# Fitting a nanobody to a bacterial helix-turn-helix protein

Let us begin with a phenylalanine. It sat in a helix of our target, a bacterial HTH cro/C1-type domain-containing protein, with acidic side chains and prolines for neighbours.

The target sequence: MSMHHNPPHPGEFIYDVYLEPSGFSCRYLAKQLDVASSTLNRVLKGQSAISPEMALRLSKAIGRTPESWLSMQDNYDLWHAKQKINLTNVHCVNFAGA

The starting nanobody: QVQLQESGGGLVQPGGSLRLSCAASGFTIDSFNMSWVRQAPGEGREWVSVIFRGGGATYYVDSVKGRFTIARDNVKNTLYLLMDSLKSDDTAVYYCAKLSDPSDDRGETYWGQGTQVTVSS

Co-folded model of the target and the binder:
């Protein structure tokens, strides 16, 4: 697996695309999202995943679809899981012989 | 000392092309997320594009998708914005930025001085 295709955590994307260019603080965005500042800060730092509820809040407050936010989280999680998992003993099931 | 110096702006007709450059010093451009942001007269800043560190993913604001390409040259330590099919709405000062890591509580974003792009008939 190549380390050159490391999809971003959605928190890092929010920070780079929405907060840094605008100059809005984490506290301000958290208020607009109706969540605690600490909750949003953990997401921005990549310490917490985007939940379906957070995806809905983000979609309303700053745009994109909730599905787009969740897909970004899934891409991040899948890529990182691929770097750690050993699939040698996982076998394809042959359903045609059942 | 972190420095960012943009160049390559100018006056261009609609449909034209430009390549903006951002020469970086004081850090390795591959080690940080880098972005382009633009500001039209009398407007706030608008994020244009980001490239994530380590040869990472690229993203664009919808209005430039398919027309602009962000790229970096790690040998020259330079960020580029390749701009095709320019429109009058693309007229702005373009800034490059070295983005901070949000997990580093003291990280700072550094901005260049900007380069003017003017698209007019």
């Amino acid at each position: 697996m190549s380390m050159h295709h490391n999809p971003p955590h959605p928190g890092e994307f929010i920070y780079d695309v929405y907060l840094e260019p605008s100059g809005f603080s984490c506290r301000y965005l958290a208020k607009q999202l109706d969540v605690a500042s600490s909750t949003l800060n953990r997401v921005l730092k990549g310490q917490s995943a985007i939940s379906p509820e957070m995806a809905l809040r983000l979609s309303k407050a700053i745009g994109r679809t909730p599905e787009s936010w969740l897909s970004m989280q899934d891409n991040y999680d899948l890529w990182h899981a691929k770097q750690k998992i050993n699939l040698t003993n996982v076998h394809c099931v042959n359903f045609a012989g059942a | 000392q972190v420095q960012l110096q943009e160049s390559g702006g100018g006056l261009v007709q609609p449909g034209g092309s430009l390549r903006l450059s951002c020469a970086a010093s004081g850090f390795t451009i591959d080690s940080f997320n880098m972005s382009w942001v633009r500001q039209a007269p009398g407007e706030g800043r608008e994020w244009v594009s980001v490239i994530f560190r380590g040869g990472g993913a690229t993203y664009y604001v919808d209005s430039v998708k398919g027309r602009f390409t962000i790229a970096r040259d790690n040998v020259k330590n330079t960020l580029y914005l390749l701009m095709d099919s320019l429109k009058s709405d693309d007229t702005a000062v373009y800034y490059c930025a070295k983005l901070s890591d949000p997990s580093d509580d003291r990280g700072e974003t550094y901005w260049g001085q900007g380069t003017q792009v003017t698209v007019s008939s």

Every structure and every effect on binding here was a computer prediction, and nothing was measured. Numbering is sequential along each chain, not by an antibody scheme.

At the outset, the binder's Phe52 and Tyr59 lay against that phenylalanine, target Phe13, while polar side chains met the target's Glu12, Asp16 and Glu20. Each variant altered the current lead, meaning the best binder so far.

## Phe52 to Asn, Gly56 to Asn, Asp105 to Trp

In CDR2, Phe52 rested on target Pro8, Glu12 and Phe13, and Gly56 grazed target His4. Asp105 in CDR3 had no regular partner. With these substitutions, predicted recognition deteriorated sharply. No reliable pose emerged, perhaps because a small amide could not replace a broad nonpolar ring.

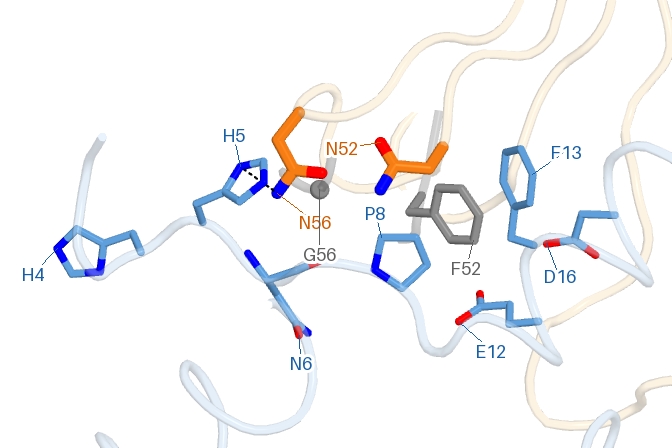
Phe52 to Asn and Gly56 to Asn, old side chains gray and new ones orange, with target residues including His4, Pro8 and Phe13 in blue. Throughout, dashed lines are the polar contacts of just the one model drawn; a bond that most other predictions lack is treated as absent in the text.

## Asp30 to Ser, Ala57 to Ser

Asp30 in CDR1 made no lasting contact, and Ala57 in CDR2 brushed target Pro8. In predicted binding, the advantage went to the current lead. Ser57 skimmed target His5, Pro7 and Pro8, while binder Val37 and Leu99 lost their packing on target Pro21 and Glu20, respectively. The local contacts did not explain those losses.

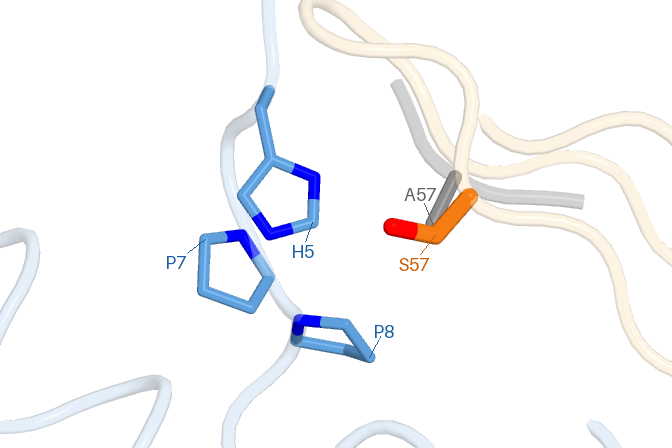
Ala57 to Ser, with target His5, Pro7 and Pro8.

## Gly56 to Leu, Ser100 to Ala, Pro102 to Gly

Gly56 lay at the edge of target His4. In CDR3, Ser100 hydrogen-bonded to target Tyr15, and Pro102 leaned on the same residue. The variant's computed affinity came out far behind, with no dependable pose. Removing a hydroxyl and a rigid proline together may have loosened CDR3.

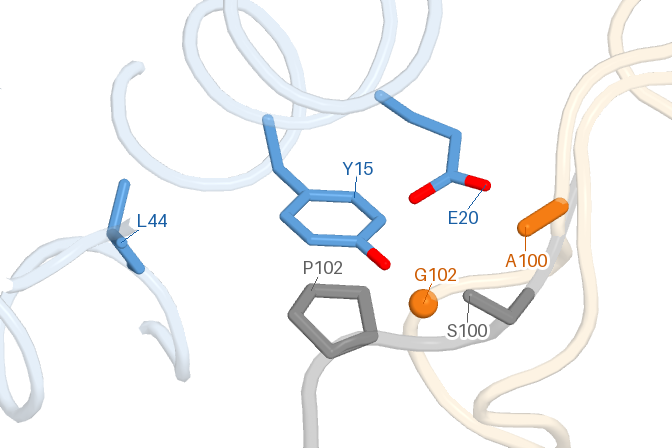
Ser100 to Ala and Pro102 to Gly, with target Tyr15, Glu20 and Leu44.

## Phe52 to Ser, Arg53 to Ser

Phe52 covered target Pro8 and Phe13, and its neighbour Arg53 formed a salt bridge with target Glu12. In silico, affinity declined steeply. The binder could not be placed with confidence, plausibly because serines supplied neither nonpolar surface nor positive charge.

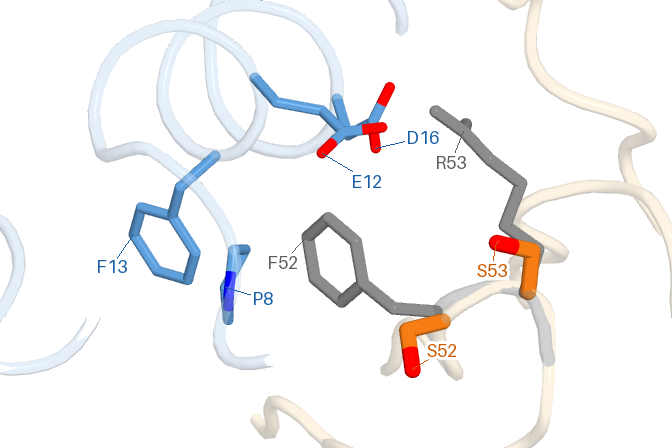
Phe52 to Ser and Arg53 to Ser, laid onto the earlier pose, with target Pro8, Glu12 and Phe13.

## Ala57 to Ser, Pro102 to Val, Glu108 to Lys

Ala57 brushed target Pro8, Pro102 rested on target Tyr15, and Glu108 in CDR3 had no stable partner. The prediction: binding held about steady. Val102 kept target Tyr15 and reached Leu44 and Lys45, but the wider contact brought no net gain, and the starting design remained the current lead.

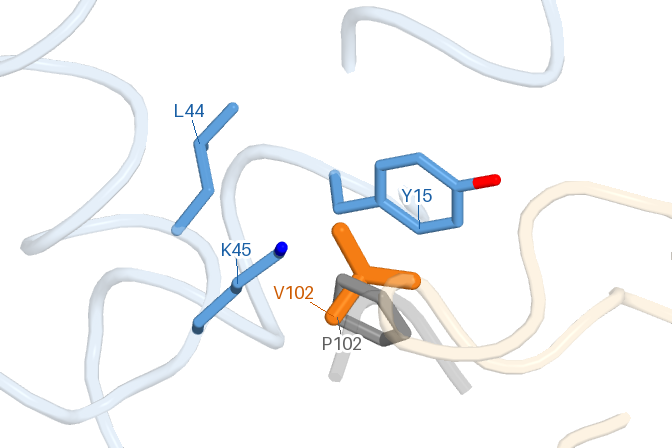
Pro102 to Val, with target Tyr15, Leu44 and Lys45.

## Arg53 to Lys, Gly54 to Asp, Pro102 to Val

Arg53 paired with target Glu12, the adjacent Gly54 had no consistent contact, and Pro102 met target Tyr15. After these substitutions, modelled recognition continued essentially unaltered. Lys53 preserved the salt bridge, Asp54 grazed target Asn6, and Val102 packed as in the previous variant. Conserving charge at 53 and nonpolar character at 102 probably kept things level.

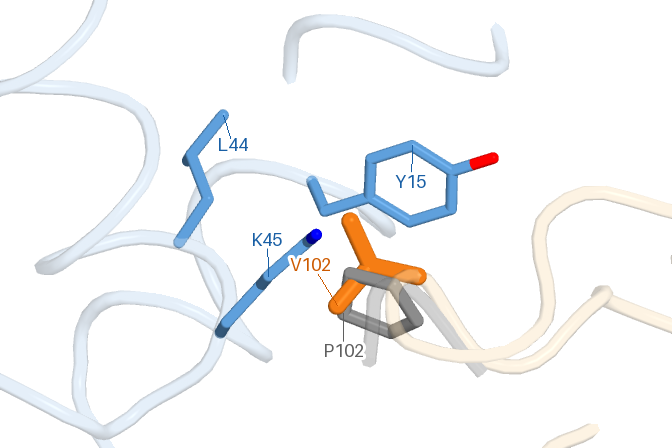
Pro102 to Val beside target Tyr15, Leu44 and Lys45.

## Leu99 to His, Asp104 to Leu, Glu108 to Lys

All these positions lay in CDR3. Leu99 pressed against target Asp16 and Glu20, while Asp104 and Glu108 made no lasting contact. In predicted binding, the advantage went to the variant, which became the current lead.

His99 packed against target Asp16 and hydrogen-bonded to its backbone, Lys108 just reached target Glu20, and Leu104 found no partner. The pose shifted, bringing binder Trp47 and Val50 onto target Phe13, and binder Tyr59 onto target Met72. Binder Val37 and Trp47 left target Pro21, and Ser100 gave up its bond to target Tyr15. A polar ring and less negative charge may both have suited this acidic surface, though no substitution could be credited alone.

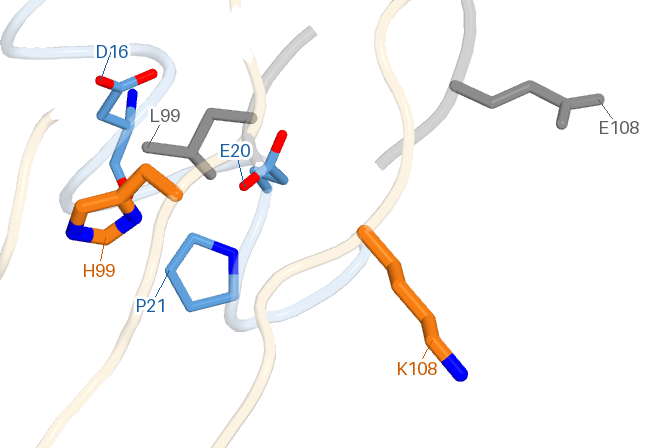
Leu99 to His and Glu108 to Lys, with target Asp16, Glu20 and Pro21.

## Gly55 to Ala, Lys108 to Phe, Thr109 to Asn

Gly55 in CDR2 grazed target His5. In CDR3, Lys108 brushed target Glu20, and Thr109 hydrogen-bonded to it. Computed affinity came out far behind the current lead. Ala55 settled on target His5 and Asn109 kept the hydrogen bond, but Phe108 found no partner. The pose moved and shed the recently gained packing on target Phe13 and Met72, a likely source of the decline.

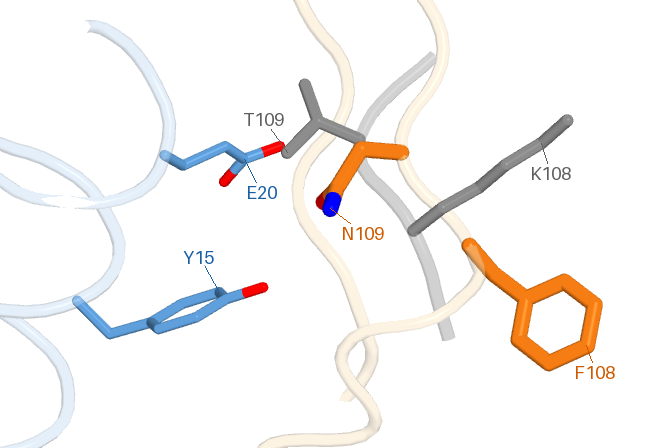
Thr109 to Asn and Lys108 to Phe, the old binder laid onto the new pose, with target Tyr15 and Glu20.

## Phe52 to Val, Pro102 to Lys, Thr109 to Leu

Phe52 still covered target Pro8 and Phe13, Pro102 now rested on target Glu12, and Thr109 bonded to target Glu20. In silico, affinity fell heavily, and no convincing pose appeared. Valine, although nonpolar, may have been too small to stand in for the ring.

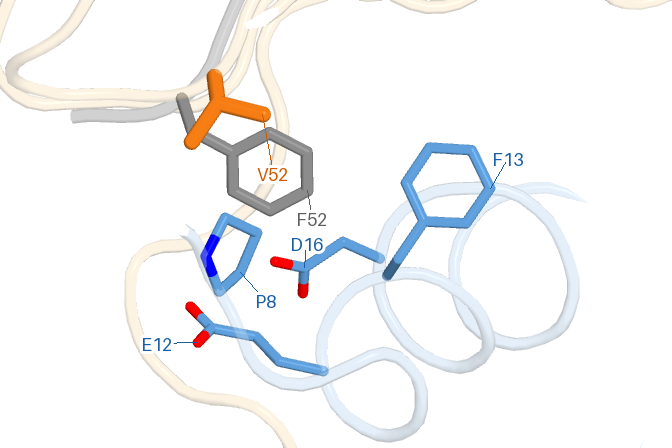
Phe52 to Val, with target Pro8, Glu12 and Phe13.

## Phe52 to Arg, Gly56 to Asn

Phe52 lay across target Pro8, Glu12 and Phe13, while Gly56 skimmed target His4 and His5. The computed result: binding deteriorated greatly, leaving no reliable pose. Despite the nearby acids, a flexible, charged arginine probably made a poor cover for nonpolar rings, though Asn56 could have contributed.

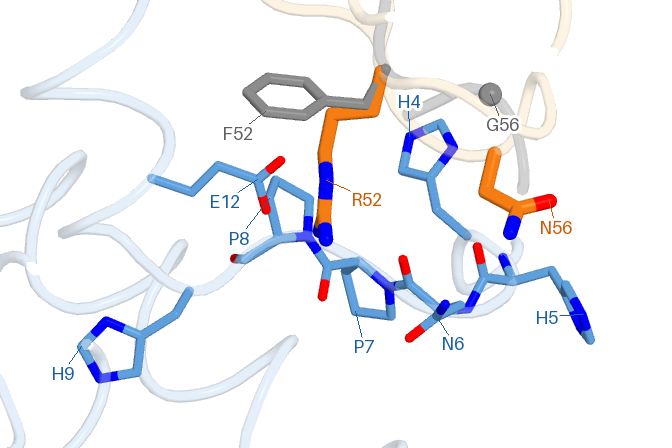
Phe52 to Arg and Gly56 to Asn, laid onto the earlier pose, with target His4, His5, Pro8 and Glu12.

## Ala57 to Ser, His99 to Arg, Pro102 to Val

Ala57 rested on target His4, His99 bonded to the backbone of target Asp16, and Pro102 met target Glu12. With these changes, predicted recognition worsened sharply. Arg99 formed a salt bridge with target Glu20, Ser57 lay against target Pro8, and Val102 lost contact. The pose shifted, taking binder Trp47 and Val50 off target Phe13. Better charge pairing apparently could not pay for the rearrangement.

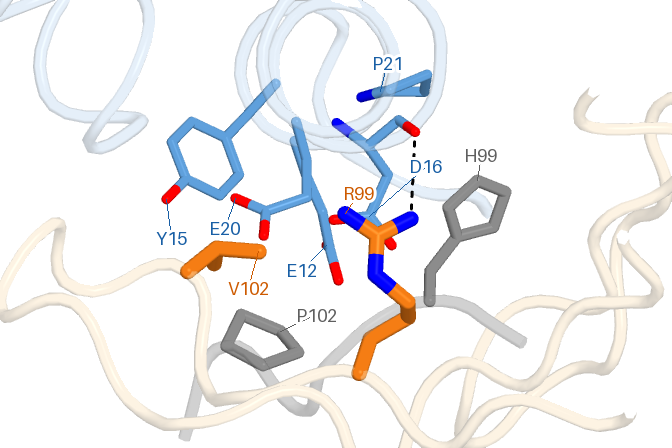
His99 to Arg and Pro102 to Val, with target Glu12, Asp16 and Glu20.

## Gly55 to Asn, His99 to Arg, Gly107 to Leu

His99 held target Asp16, while Gly55 and CDR3's Gly107 lightly touched target His5 and Glu20, respectively. In modelled binding, the current lead had a large advantage. The variant had no trustworthy pose, and its larger side chains may have crowded the interface.

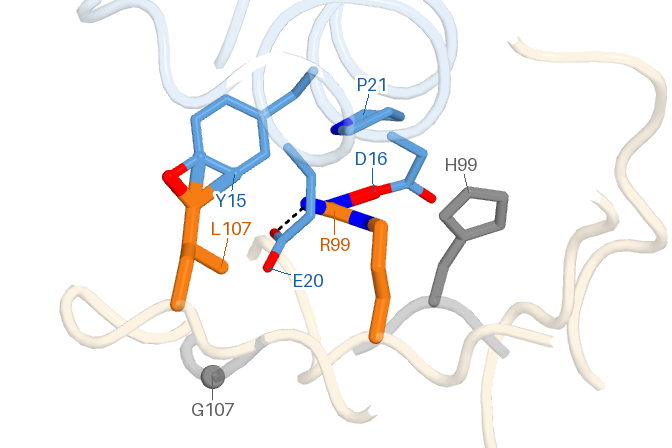
His99 to Arg and Gly107 to Leu, with target Tyr15, Asp16 and Glu20.

## Val50 to Ser, Phe52 to Leu, Ser100 to Arg

Val50 and Phe52 in CDR2 both leaned on target Phe13, and Ser100 bonded to target Glu20 through its backbone and side chain. Expected affinity came out far behind, without a settled pose. Thinner nonpolar packing and the missing hydroxyl at 100 were both plausible causes.

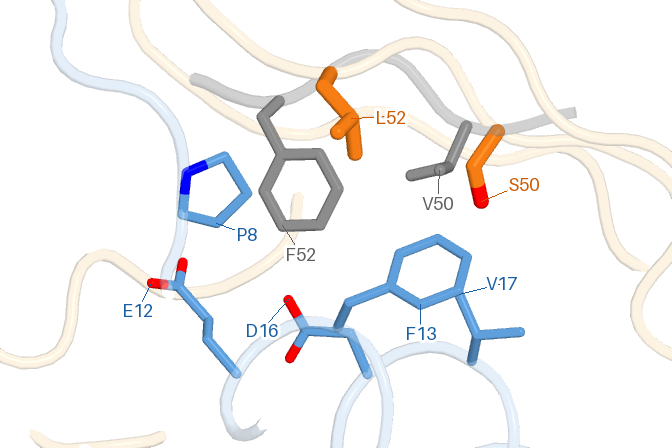
Phe52 to Leu and Val50 to Ser, with target Pro8, Phe13 and Val17.

## Arg53 to Tyr, Tyr59 to Phe, His99 to Arg

Arg53 by now only grazed target Glu12. Tyr59 in CDR2 lay against target Pro8, Phe13 and Met72, and His99 held target Asp16. In silico, affinity dropped steeply, and the pose was uncertain. Every variant carrying Arg99 had fared badly, which cast suspicion on it, although it never came alone.

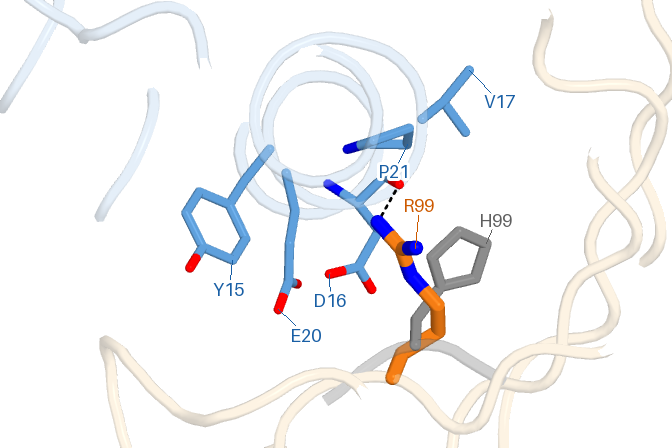
His99 to Arg, with target Asp16, Val17 and Glu20.

## Asn33 to Ile, His99 to Ile

Asn33 in CDR1 hydrogen-bonded to target Glu12 and Asp16, and His99 to the latter's backbone. The prediction: much weaker binding, with no dependable pose. Isoleucine side chains cannot donate hydrogen bonds, so those target groups were probably left without partners.

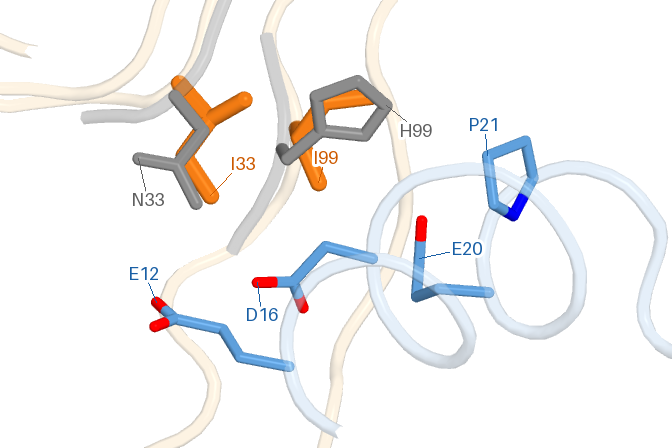
His99 to Ile and Asn33 to Ile, with target Glu12, Asp16 and Glu20.

## Asn33 to His, Tyr59 to Leu

Asn33 bridged target Glu12 and Asp16, and Tyr59 covered target Pro8, Phe13 and Met72. Once they were replaced, modelled recognition deteriorated severely, and no clear pose emerged. Histidine may have missed the amide's bonding geometry, or leucine may have lacked tyrosine's reach.

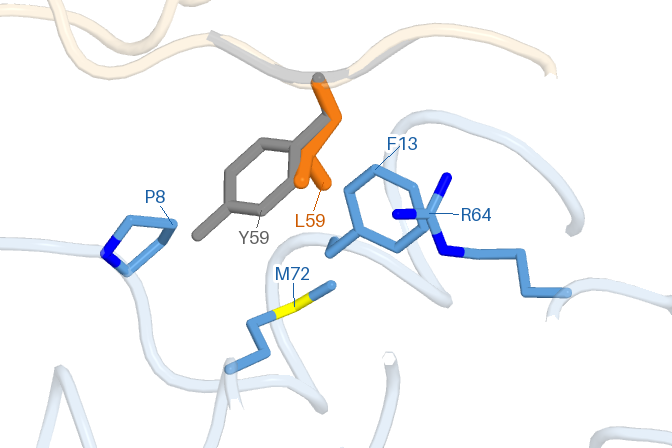
Tyr59 to Leu, laid onto the earlier pose, with target Pro8, Phe13 and Met72.

## Gly54 to Leu, Thr109 to Val

Gly54 had no regular partner, and Thr109 hydrogen-bonded to target Glu20. In predicted binding, the advantage went to the variant, and it became the current lead.

Leu54 packed against target Asn6, and Val109 against target Glu20. That glutamate gained a hydrogen bond from binder His99 and a salt bridge from binder Arg106, while binder Tyr60 lost its backbone bond to target Arg64. Valine has roughly threonine's shape without the hydroxyl, so it may have freed the acid for other partners. The added packing from Leu54 could equally have been responsible.

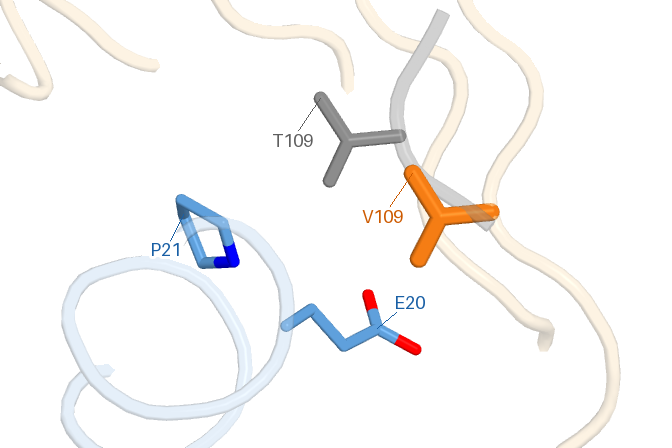
Thr109 to Val, with target Glu20 and Pro21.

## Ala57 to Ser, Pro102 to Val, Val109 to Thr

Ala57 and Pro102 grazed target Pro8 and Glu12, respectively, and Val109 rested on target Glu20. Computed affinity came out far behind the current lead. Ser57 skimmed the target's N-terminal loop, and Val102 met target Tyr15. Thr109 regained its bond to target Glu20, while binder Arg106 lost its salt bridge there. This suggested competition for the glutamate, though the reversal was not tested alone.

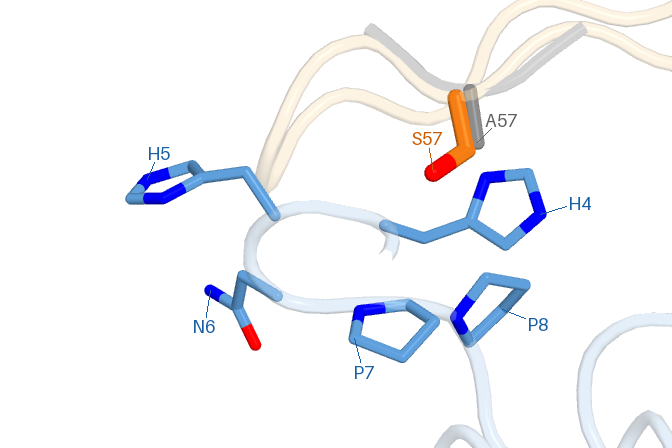
Ala57 to Ser, with the target stretch from His4 to Pro8.

## What this target wanted from a binder

The best design carried Gly54 to Leu, Leu99 to His, Asp104 to Leu, Glu108 to Lys and Thr109 to Val. Its predicted binding was far better than the starting design's, and its interface was modelled with moderate confidence.

Its sequence: QVQLQESGGGLVQPGGSLRLSCAASGFTIDSFNMSWVRQAPGEGREWVSVIFRLGGATYYVDSVKGRFTIARDNVKNTLYLLMDSLKSDDTAVYYCAKHSDPSLDRGKVYWGQGTQVTVSS

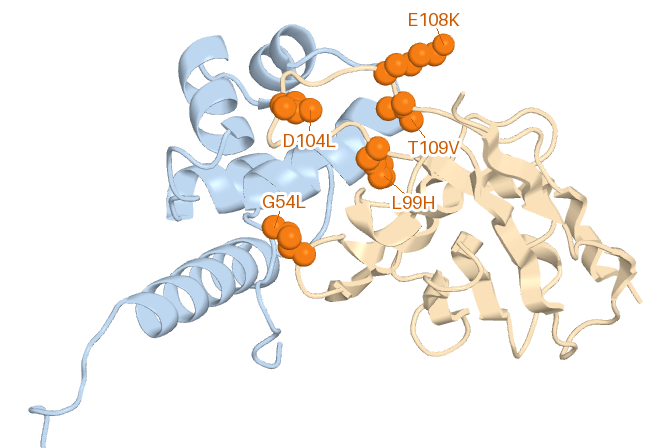
The whole final complex, target pale blue and binder pale orange, with side chains that differ from the start as orange spheres.

The predictions favored aromatic rings at binder positions 52 and 59, covering target Pro8 and Phe13. Around them, Leu54 met target Asn6, and framework Trp47 and Trp111 rested on target Val17 and Pro21, respectively.

Along the acidic helix, they favored well-placed hydrogen-bond donors: Asn33 for target Glu12 and Asp16, and His99 and Ser100 for target Glu20. Binder Arg106 added positive charge against target Asp16 and Glu20, with a small nonpolar Val109 packing on the latter.

Because substitutions always came in groups, these preferences remained inferences. Within that limit, the predictions argued against replacing Phe52 or Asn33, against arginine or isoleucine at 99, and against trading the packing on target Phe13 for extra salt bridges.